# Designing a minibinder for a Streptomyces ATPase domain

The target is a histidine kinase/HSP90-like ATPase domain-containing protein from Streptomyces.

Target sequence: MSEARSWASDFLCGLSRMHPPASSDAHDDVLLVVSALSSNAFAFAPGPFTLTLGSTLSGRVHVALTDTNPTEPRPRPFDLNGCGGLGWHLINALAEQTIIGPEVDGKTVHTFLPW

Starting binder: SPSPSEILFKQSLEEQKKHKKKSELLVLMVAAKAKNENNIEEAKKEASELFKYLVRKIEESKKNPFLYSIFIYYFFKLLEVAKEYGLEEYLTLN

Predicted complex (target, then binder):
């Protein structure tokens, strides 16, 4: 969990030197999405997950997480007794776009955040 | 077609909605984690980070009454959550 956040922070620091973010919140918003994706995978997917960060030609940040749970995440009403739905709501509130890609034994959640 | 003033107004409303959604969700996440004793250490850390974020946003928005009122509202919501779950000592700028 914290290693994924540290790795993402290093990537974003490098990106900032080449392509500074438009908003002072952009760096931390990407880290929030990294944490939310990682937490969902840890809580709900068996086996390992893979986190990928990159930039797009349009200047957005691409955060992708591949896990071993083929069940697509679904928006749910807030549940005051559970945390699973809140992470997904946060991802959708911060990302400009979210795409679910099927995998043989899992899925990839693709998110695209403003930079 | 909308005028330049209408475009700037709509962009401001969208910015306000995003700040409101983010702030609300972060407060709810602190509360949800604080309810579960297995998550209380994470709740403490997230409360501290959210407090620093809201203090910064309040200062940044002091000349924008709409954003200022949003951040002030969620600042007090965080204080309410902290009082409910005993997190007040973690709401510092240190």
């Amino acid at each position: 969990m914290s290693e994924a956040r540290s790795w993402a922070s290093d990537f974003l620091c490098g990106l900032s030197r080449m392509h500074p973010p438009a908003s002072s919140d952009a760096h931390d918003d990407v880290l929030l999405v990294v944490s939310a994706l990682s937490s969902n995978a840890f809580a709900f997917a068996p086996g390992p997950f893979t986190l990928t960060l990159g930039s797009t030609l349009s200047g957005r940040v691409h955060v992708a997480l591949t896990d071993t749970n083929p069940t697509e995440p679904r928006p749910r009403p807030f549940d005051l007794n559970g945390c699973g739905g809140l992470g997904w709501h946060l991802i959708n509130a911060l990302a400009e776009q979210t795409i679910i890609g099927p995998e043989v034994d899992g899925k990839t959640v693709h998110t695209f955040l403003p930079w | 077609s909308p005028s330049p003033s209408e475009i700037l107004f709509k962009q401001s409303l969208e910015e306000q909605k995003k700040h409101k959604k983010k702030s609300e969700l972060l407060v709810l996440m602190v509360a949800a984690k604080a309810k579960n004793e297995n998550n209380i250490e994470e709740a403490k850390k997230e409360a501290s980070e959210l407090f620093k974020y809201l203090v910064r946003k309040i200062e940044e928005s002091k000349k924008n009454p709409f954003l200022y009122s949003i951040f002030i509202y969620y600042f007090f919501k965080l204080l309410e959550v902290a009082k409910e779950y005993g997190l007040e000592e973690y709401l510092t700028l240190n």

All structures and effects here are computed predictions; no binding has been measured.

## Variant 1

How do L28S in helix 1 and E88G in a loop affect the starting binder, our first baseline?

Result: Predicted affinity is far lower. Binder Leu28 rests against target Phe78 and Leu86, while binder Glu88 has no lasting contact. The variant cannot be placed reliably. Polar serine may suit this hydrophobic patch poorly, though glycine could also contribute.

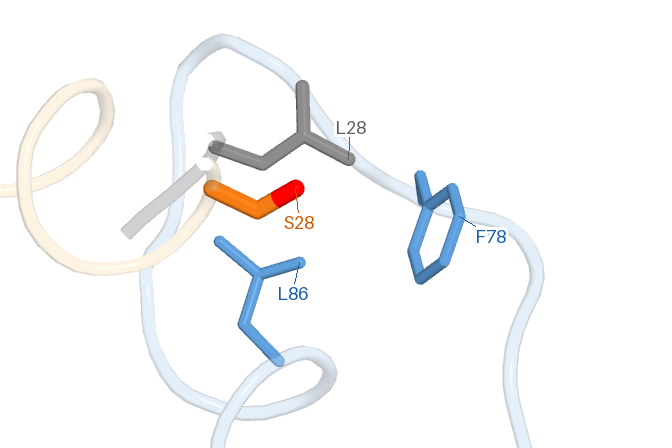
L28S overlaid on the earlier pose near target Phe78 and Leu86, with the old side chain gray, the new orange and target residues blue. Dashes in these pictures mark polar contacts in a single prediction; the text goes by what most predictions agree on, which may be fewer bonds.

## Variant 2

What happens with L28F and, in helix 2, E60R?

Result: The variant scores far below the baseline, and its binding mode is uncertain. Phenylalanine keeps position 28 hydrophobic but may be awkward beside target Phe78 and Leu86. E60R also reverses a charge that grazes target Ser24, so either substitution could be responsible.

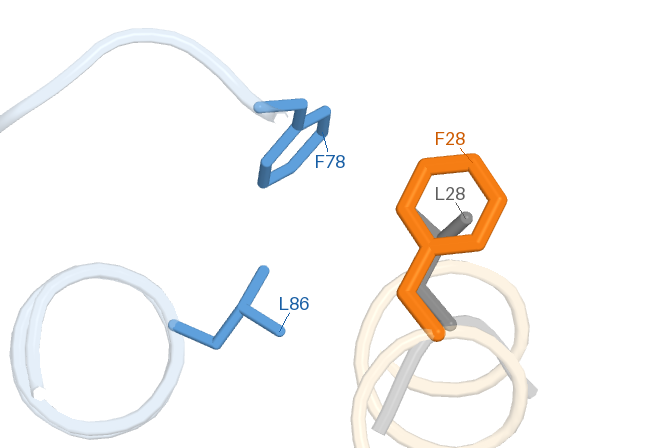
L28F beside target Phe78 and Leu86.

## Variant 3

How does the binder respond to K18Y and L28A, both in helix 1?

Result: The pair is computed to be favorable and becomes the baseline. Binder Lys18 only brushes the target, whereas Tyr18 hydrogen-bonds to target Asp29 and lies against Leu94, plausibly combining a hydroxyl's polarity with a ring's nonpolar surface. Binder Ala28 keeps target Leu86 but gives up Phe78, and binder Arg56 loses its salt bridge to target Asp25. Tyrosine may supply the gain, but it is not tested alone.

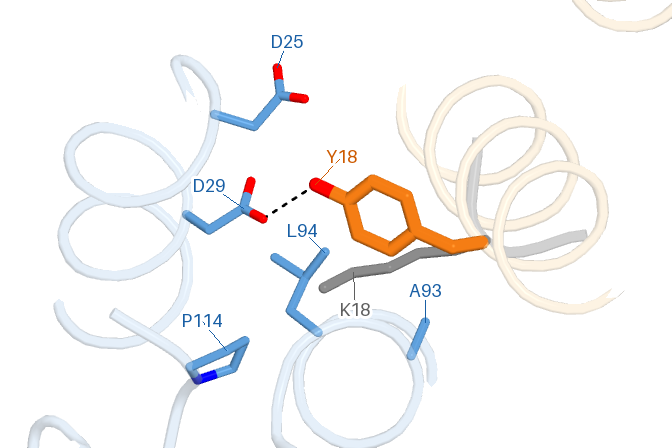
K18Y with target Asp25, Asp29, Ala93, Leu94 and Pro114.

## Variant 4

What follows from Y18I and M29S in helix 1?

Result: This combination is computed to be strongly unfavorable, and no dependable pose emerges. Isoleucine cannot reproduce binder Tyr18's hydrogen bond to target Asp29. Serine is shorter and more polar than binder Met29, which packs against target Leu86 and Leu90. Both losses could matter.

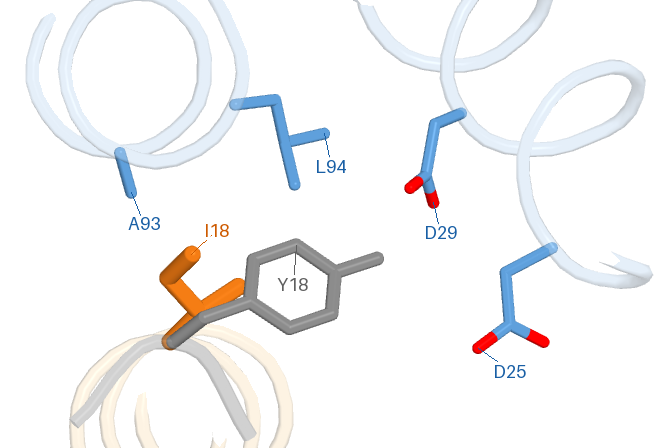
Y18I near target Asp25, Asp29, Ala93 and Leu94.

## Variant 5

How do Y18M and K35Y, again in helix 1, compare with the baseline?

Result: Predicted affinity is much lower, with no trustworthy placement. Binder Lys35 has no persistent contact in the baseline, so suspicion falls on methionine, which lacks Tyr18's hydroxyl for target Asp29. An effect of the new Tyr35 remains possible.

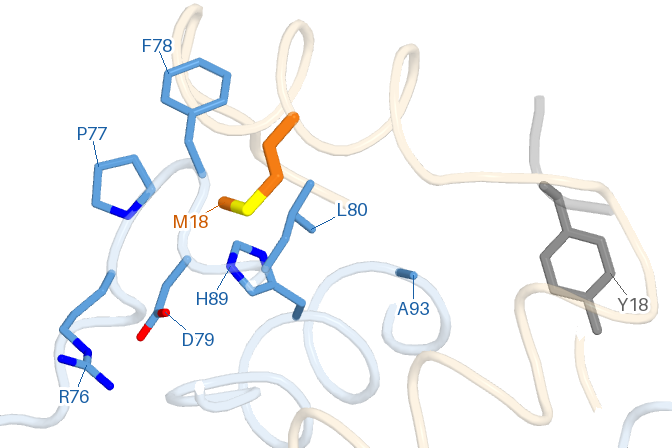
Y18M overlaid on the earlier pose, with target Arg76, Pro77, Phe78, Asp79, Leu80, His89 and Ala93.

## Variant 6

What is the effect of L25H in helix 1 with R56Q in helix 2?

Result: The variant scores about level with the baseline, which stays. Binder Leu25 sits against target His89 and Leu90, and binder Arg56 just reaches target Ser24. Neither replacement holds a steady contact. Because the binder adopts a different pose, the tie does not show that Leu25 is dispensable in the original one.

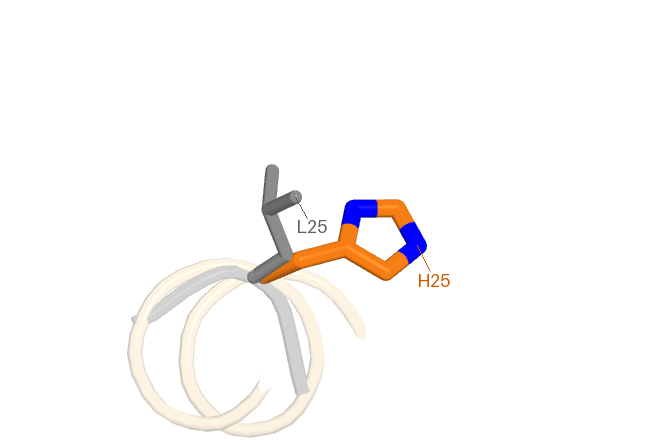
L25H, with the old binder overlaid on the new pose and no target residue near enough to draw.

## Variant 7

Where do the helix 1 substitutions M29L and A32D leave the design?

Result: Predicted affinity is essentially unchanged, and neither is kept. Binder Leu29 retains methionine's contact with target Leu86 but loses Leu90. Binder Asp32 packs against target Leu86, where alanine only skims Cys83 and Leu86, and binder Ala28 now reaches target Phe78. These gains and losses may cancel.

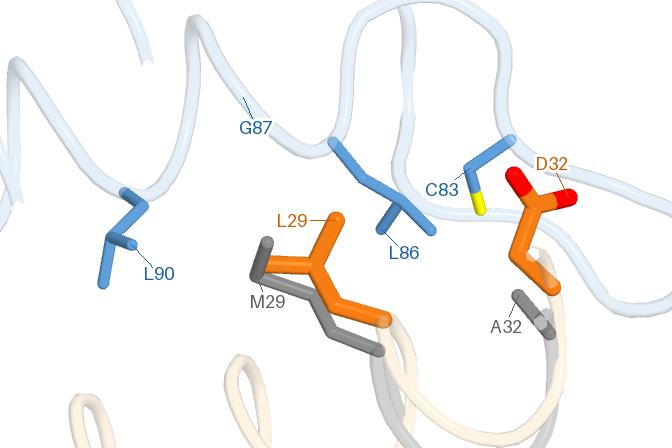
M29L and A32D with target Cys83, Leu86, Gly87 and Leu90.

## Variant 8

What do F9K in helix 1 and K63E in a loop do?

Result: The variant scores above the baseline and replaces it. Neither binder position touches the target consistently, before or after, so the contacts do not explain the gain.

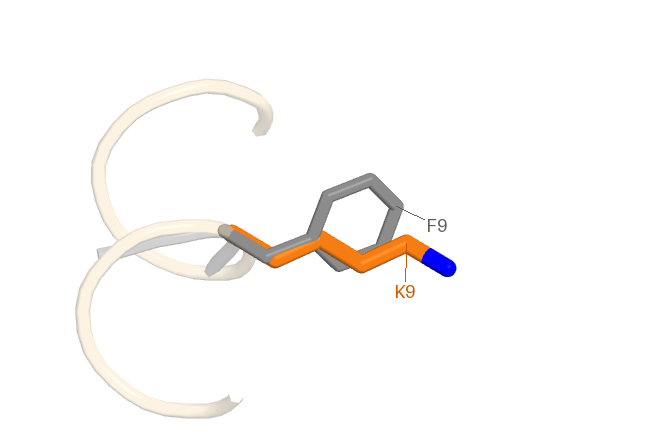
F9K, with no target residue close enough to show.

## Variant 9

How does the design fare with S23F in helix 1 and F66L in helix 3?

Result: Predicted affinity is higher, and both substitutions join the baseline. Neither site engages the target steadily in either form. Elsewhere, binder Tyr53 in helix 2 now hydrogen-bonds to target Asp28 and packs against it. The substitutions may act indirectly by adjusting how the binder's helices sit.

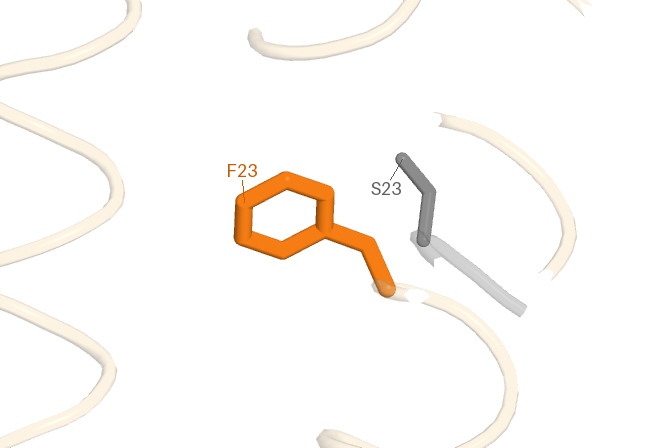
S23F, with no target residue within drawing range.

## Variant 10

What comes of K22G in helix 1 together with Y53H in helix 2?

Result: The pair is computed to be highly unfavorable, leaving the pose unresolved. Binder Lys22 forms a salt bridge with target Asp29 and lies against Leu94; glycine can do neither and tends to destabilize helices. Histidine, shorter than binder Tyr53, may also fall short of target Asp28.

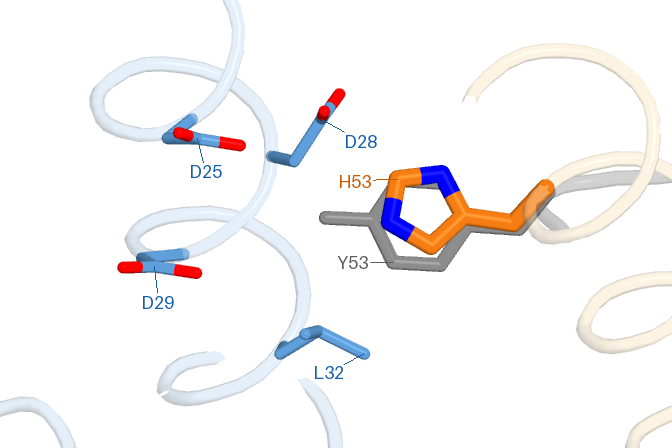
Y53H overlaid on the earlier pose near target Asp25, Asp28, Asp29 and Leu32.

## Variant 11

How do K33L in helix 1 and K57W in helix 2 change the prediction?

Result: The variant scores far below the baseline, and the pose shifts. Binder Lys33's contact with target Cys83 gives way to Leu33 grazing target Ser39. Binder Trp57 packs against target Leu32 but cannot replace Lys57's salt bridge to target Asp25.

Binder Met29 moves from target Leu86 and Leu90 to Ala36, and binder Tyr53 loses its hydrogen bond to target Asp28. New contacts, from binder Leu25 to target Phe78 and from binder Lys35 to the backbone of target Asn81, apparently fail to compensate.

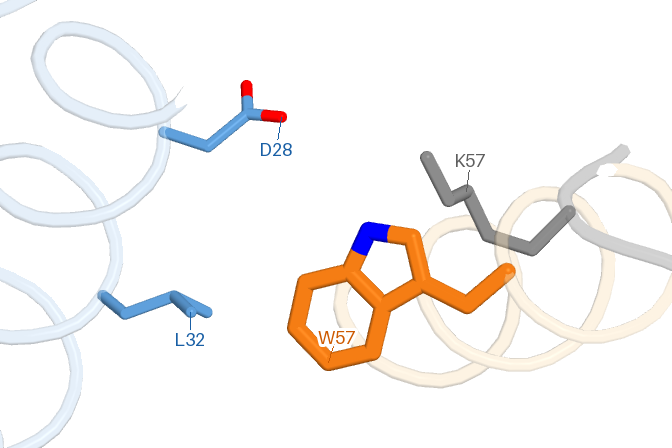
K57W with target Asp28 and Leu32, the old binder overlaid on the new pose.

## Variant 12

What happens when helix 1 carries Y18F and K22I?

Result: Predicted affinity is sharply lower, and the variant has no convincing pose. In this baseline, binder Tyr18 packs against target Asp25 and shares target Asp29 with binder Lys22. The substitutions remove both the hydroxyl and the positive charge, probably leaving Asp29 facing nonpolar groups.

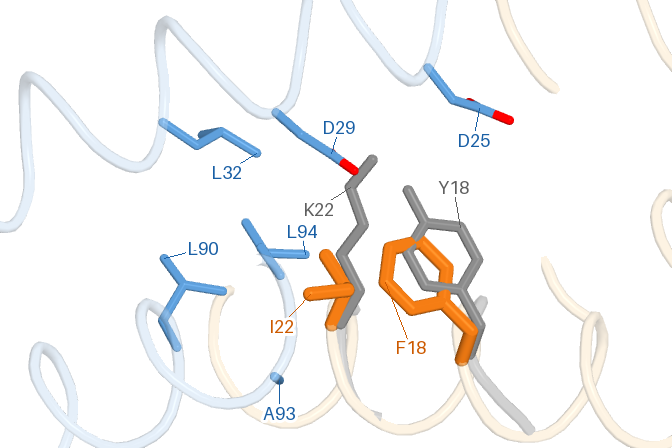
K22I and Y18F overlaid on the earlier pose, with target Asp25, Asp29, Leu32, Leu90, Ala93 and Leu94.

## Variant 13

And with Y18E and K22R at the same positions?

Result: This pair scores far below the baseline, with its placement in doubt. Arginine preserves binder Lys22's charge, though with a bulkier tip. Glutamate puts a negative charge where binder Tyr18 meets target Asp25 and Asp29. Repulsion is a likely cause, but arginine's role is not isolated.

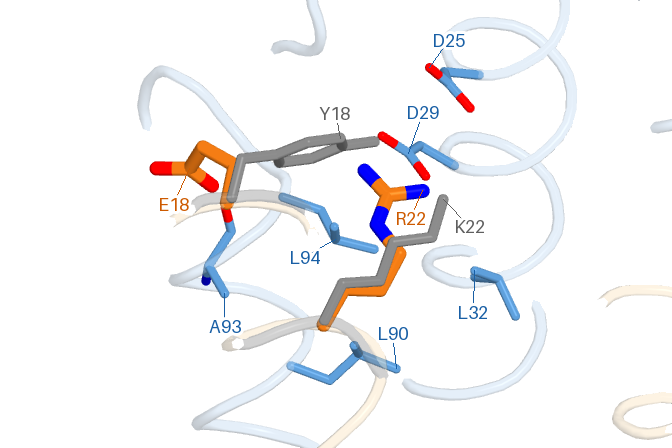
K22R and Y18E overlaid on the earlier pose, with target Asp25, Asp29, Leu32, Leu90, Ala93 and Leu94.

## Variant 14

What is the outcome of Y18K and K33A in helix 1?

Result: The combination is computed to be unfavorable. Binder Lys18 forms a salt bridge with target Asp29 and touches Leu94, replacing tyrosine's hydrogen bond to Asp29 and packing against Asp25. Binder Ala33 no longer reaches target Cys83, and binder Tyr53's hydrogen bond to target Asp28 disappears. Keeping a polar partner for Asp29 may explain why the decline is milder than with the other replacements for Tyr18.

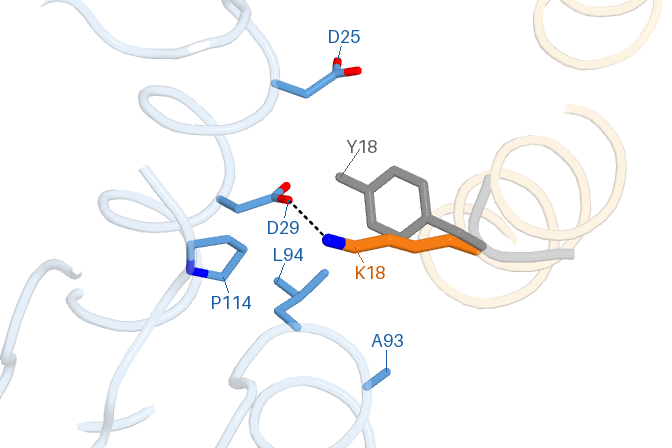
Y18K with target Asp25, Asp29, Ala93, Leu94 and Pro114.

## Variant 15

How do K22N and A28V in helix 1 perform?

Result: Predicted affinity is far lower, and no reliable complex is modelled. Asparagine is neutral and shorter than binder Lys22, so it cannot form the salt bridge to target Asp29. Valine is less comfortable in a helix than binder Ala28 and may sit differently against target Leu86.

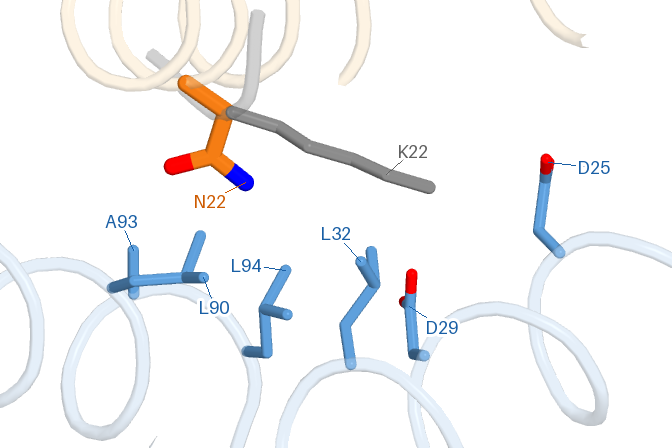
K22N overlaid on the earlier pose, with target Asp25, Asp29, Leu32, Leu90, Ala93 and Leu94.

## Variant 16

What do the neighboring helix 1 substitutions A28Y and M29L produce?

Result: The variant scores below the baseline. Binder Tyr28 extends alanine's contact with target Leu86 to Phe78 and Leu80, and binder Lys21 gains target Ala93, while binder Leu29 loses target Leu90. M29L also appears in the neutral variant 7, which hints that tyrosine is the problem despite its wider contact, although the backgrounds differ.

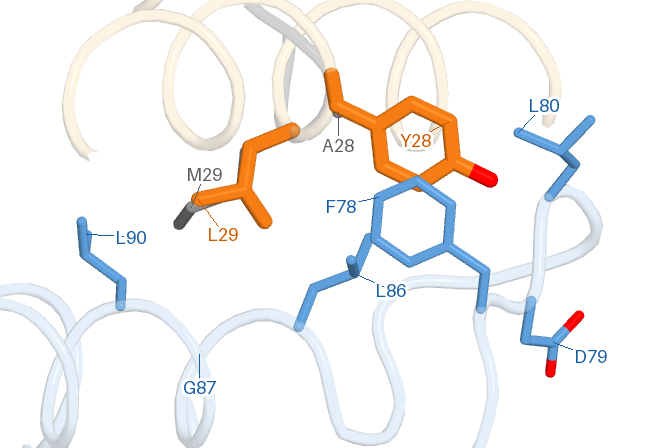
M29L and A28Y with target Phe78, Asp79, Leu80, Leu86, Gly87 and Leu90.

## The best design

Variant 9 is best overall, carrying F9K, K18Y, S23F, L28A, K63E and F66L. Its predicted affinity is far higher than the starting binder's, and its interface is modelled with confidence.

Final binder: SPSPSEILKKQSLEEQKYHKKKFELLVAMVAAKAKNENNIEEAKKEASELFKYLVRKIEESKENPLLYSIFIYYFFKLLEVAKEYGLEEYLTLN

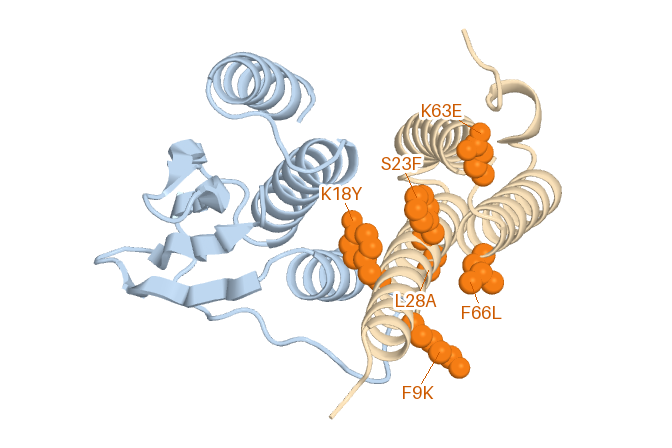
The final complex, with the target pale blue, the binder pale orange and side chains that differ from the start as orange spheres.

## What this target wants

The predictions favor hydroxyl-bearing and positive side chains facing the target's aspartates. Binder Tyr18 and Lys22 engage target Asp29, binder Tyr53 and Arg56 engage target Asp28, and binder Lys57 pairs with target Asp25. Binder Glu60 adds a hydrogen bond to target Ser24.

Alongside these, helix 1 supplies nonpolar packing. Binder Leu25 meets target His89 and Leu90, binder Leu26 meets target Leu32 and Leu90, and binder Met29 spans target Leu86 and Leu90. A small alanine at binder position 28 suits target Leu86, while binder Lys33 reaches target Cys83.

The predictions argue against nonpolar or acidic replacements for binder Tyr18, any tested replacement for Lys22, an aromatic ring at 28, and serine at 28 or 29. Exchanging Lys57's charge for bulk also looks risky. Since every variant pairs substitutions, these individual preferences remain inferences.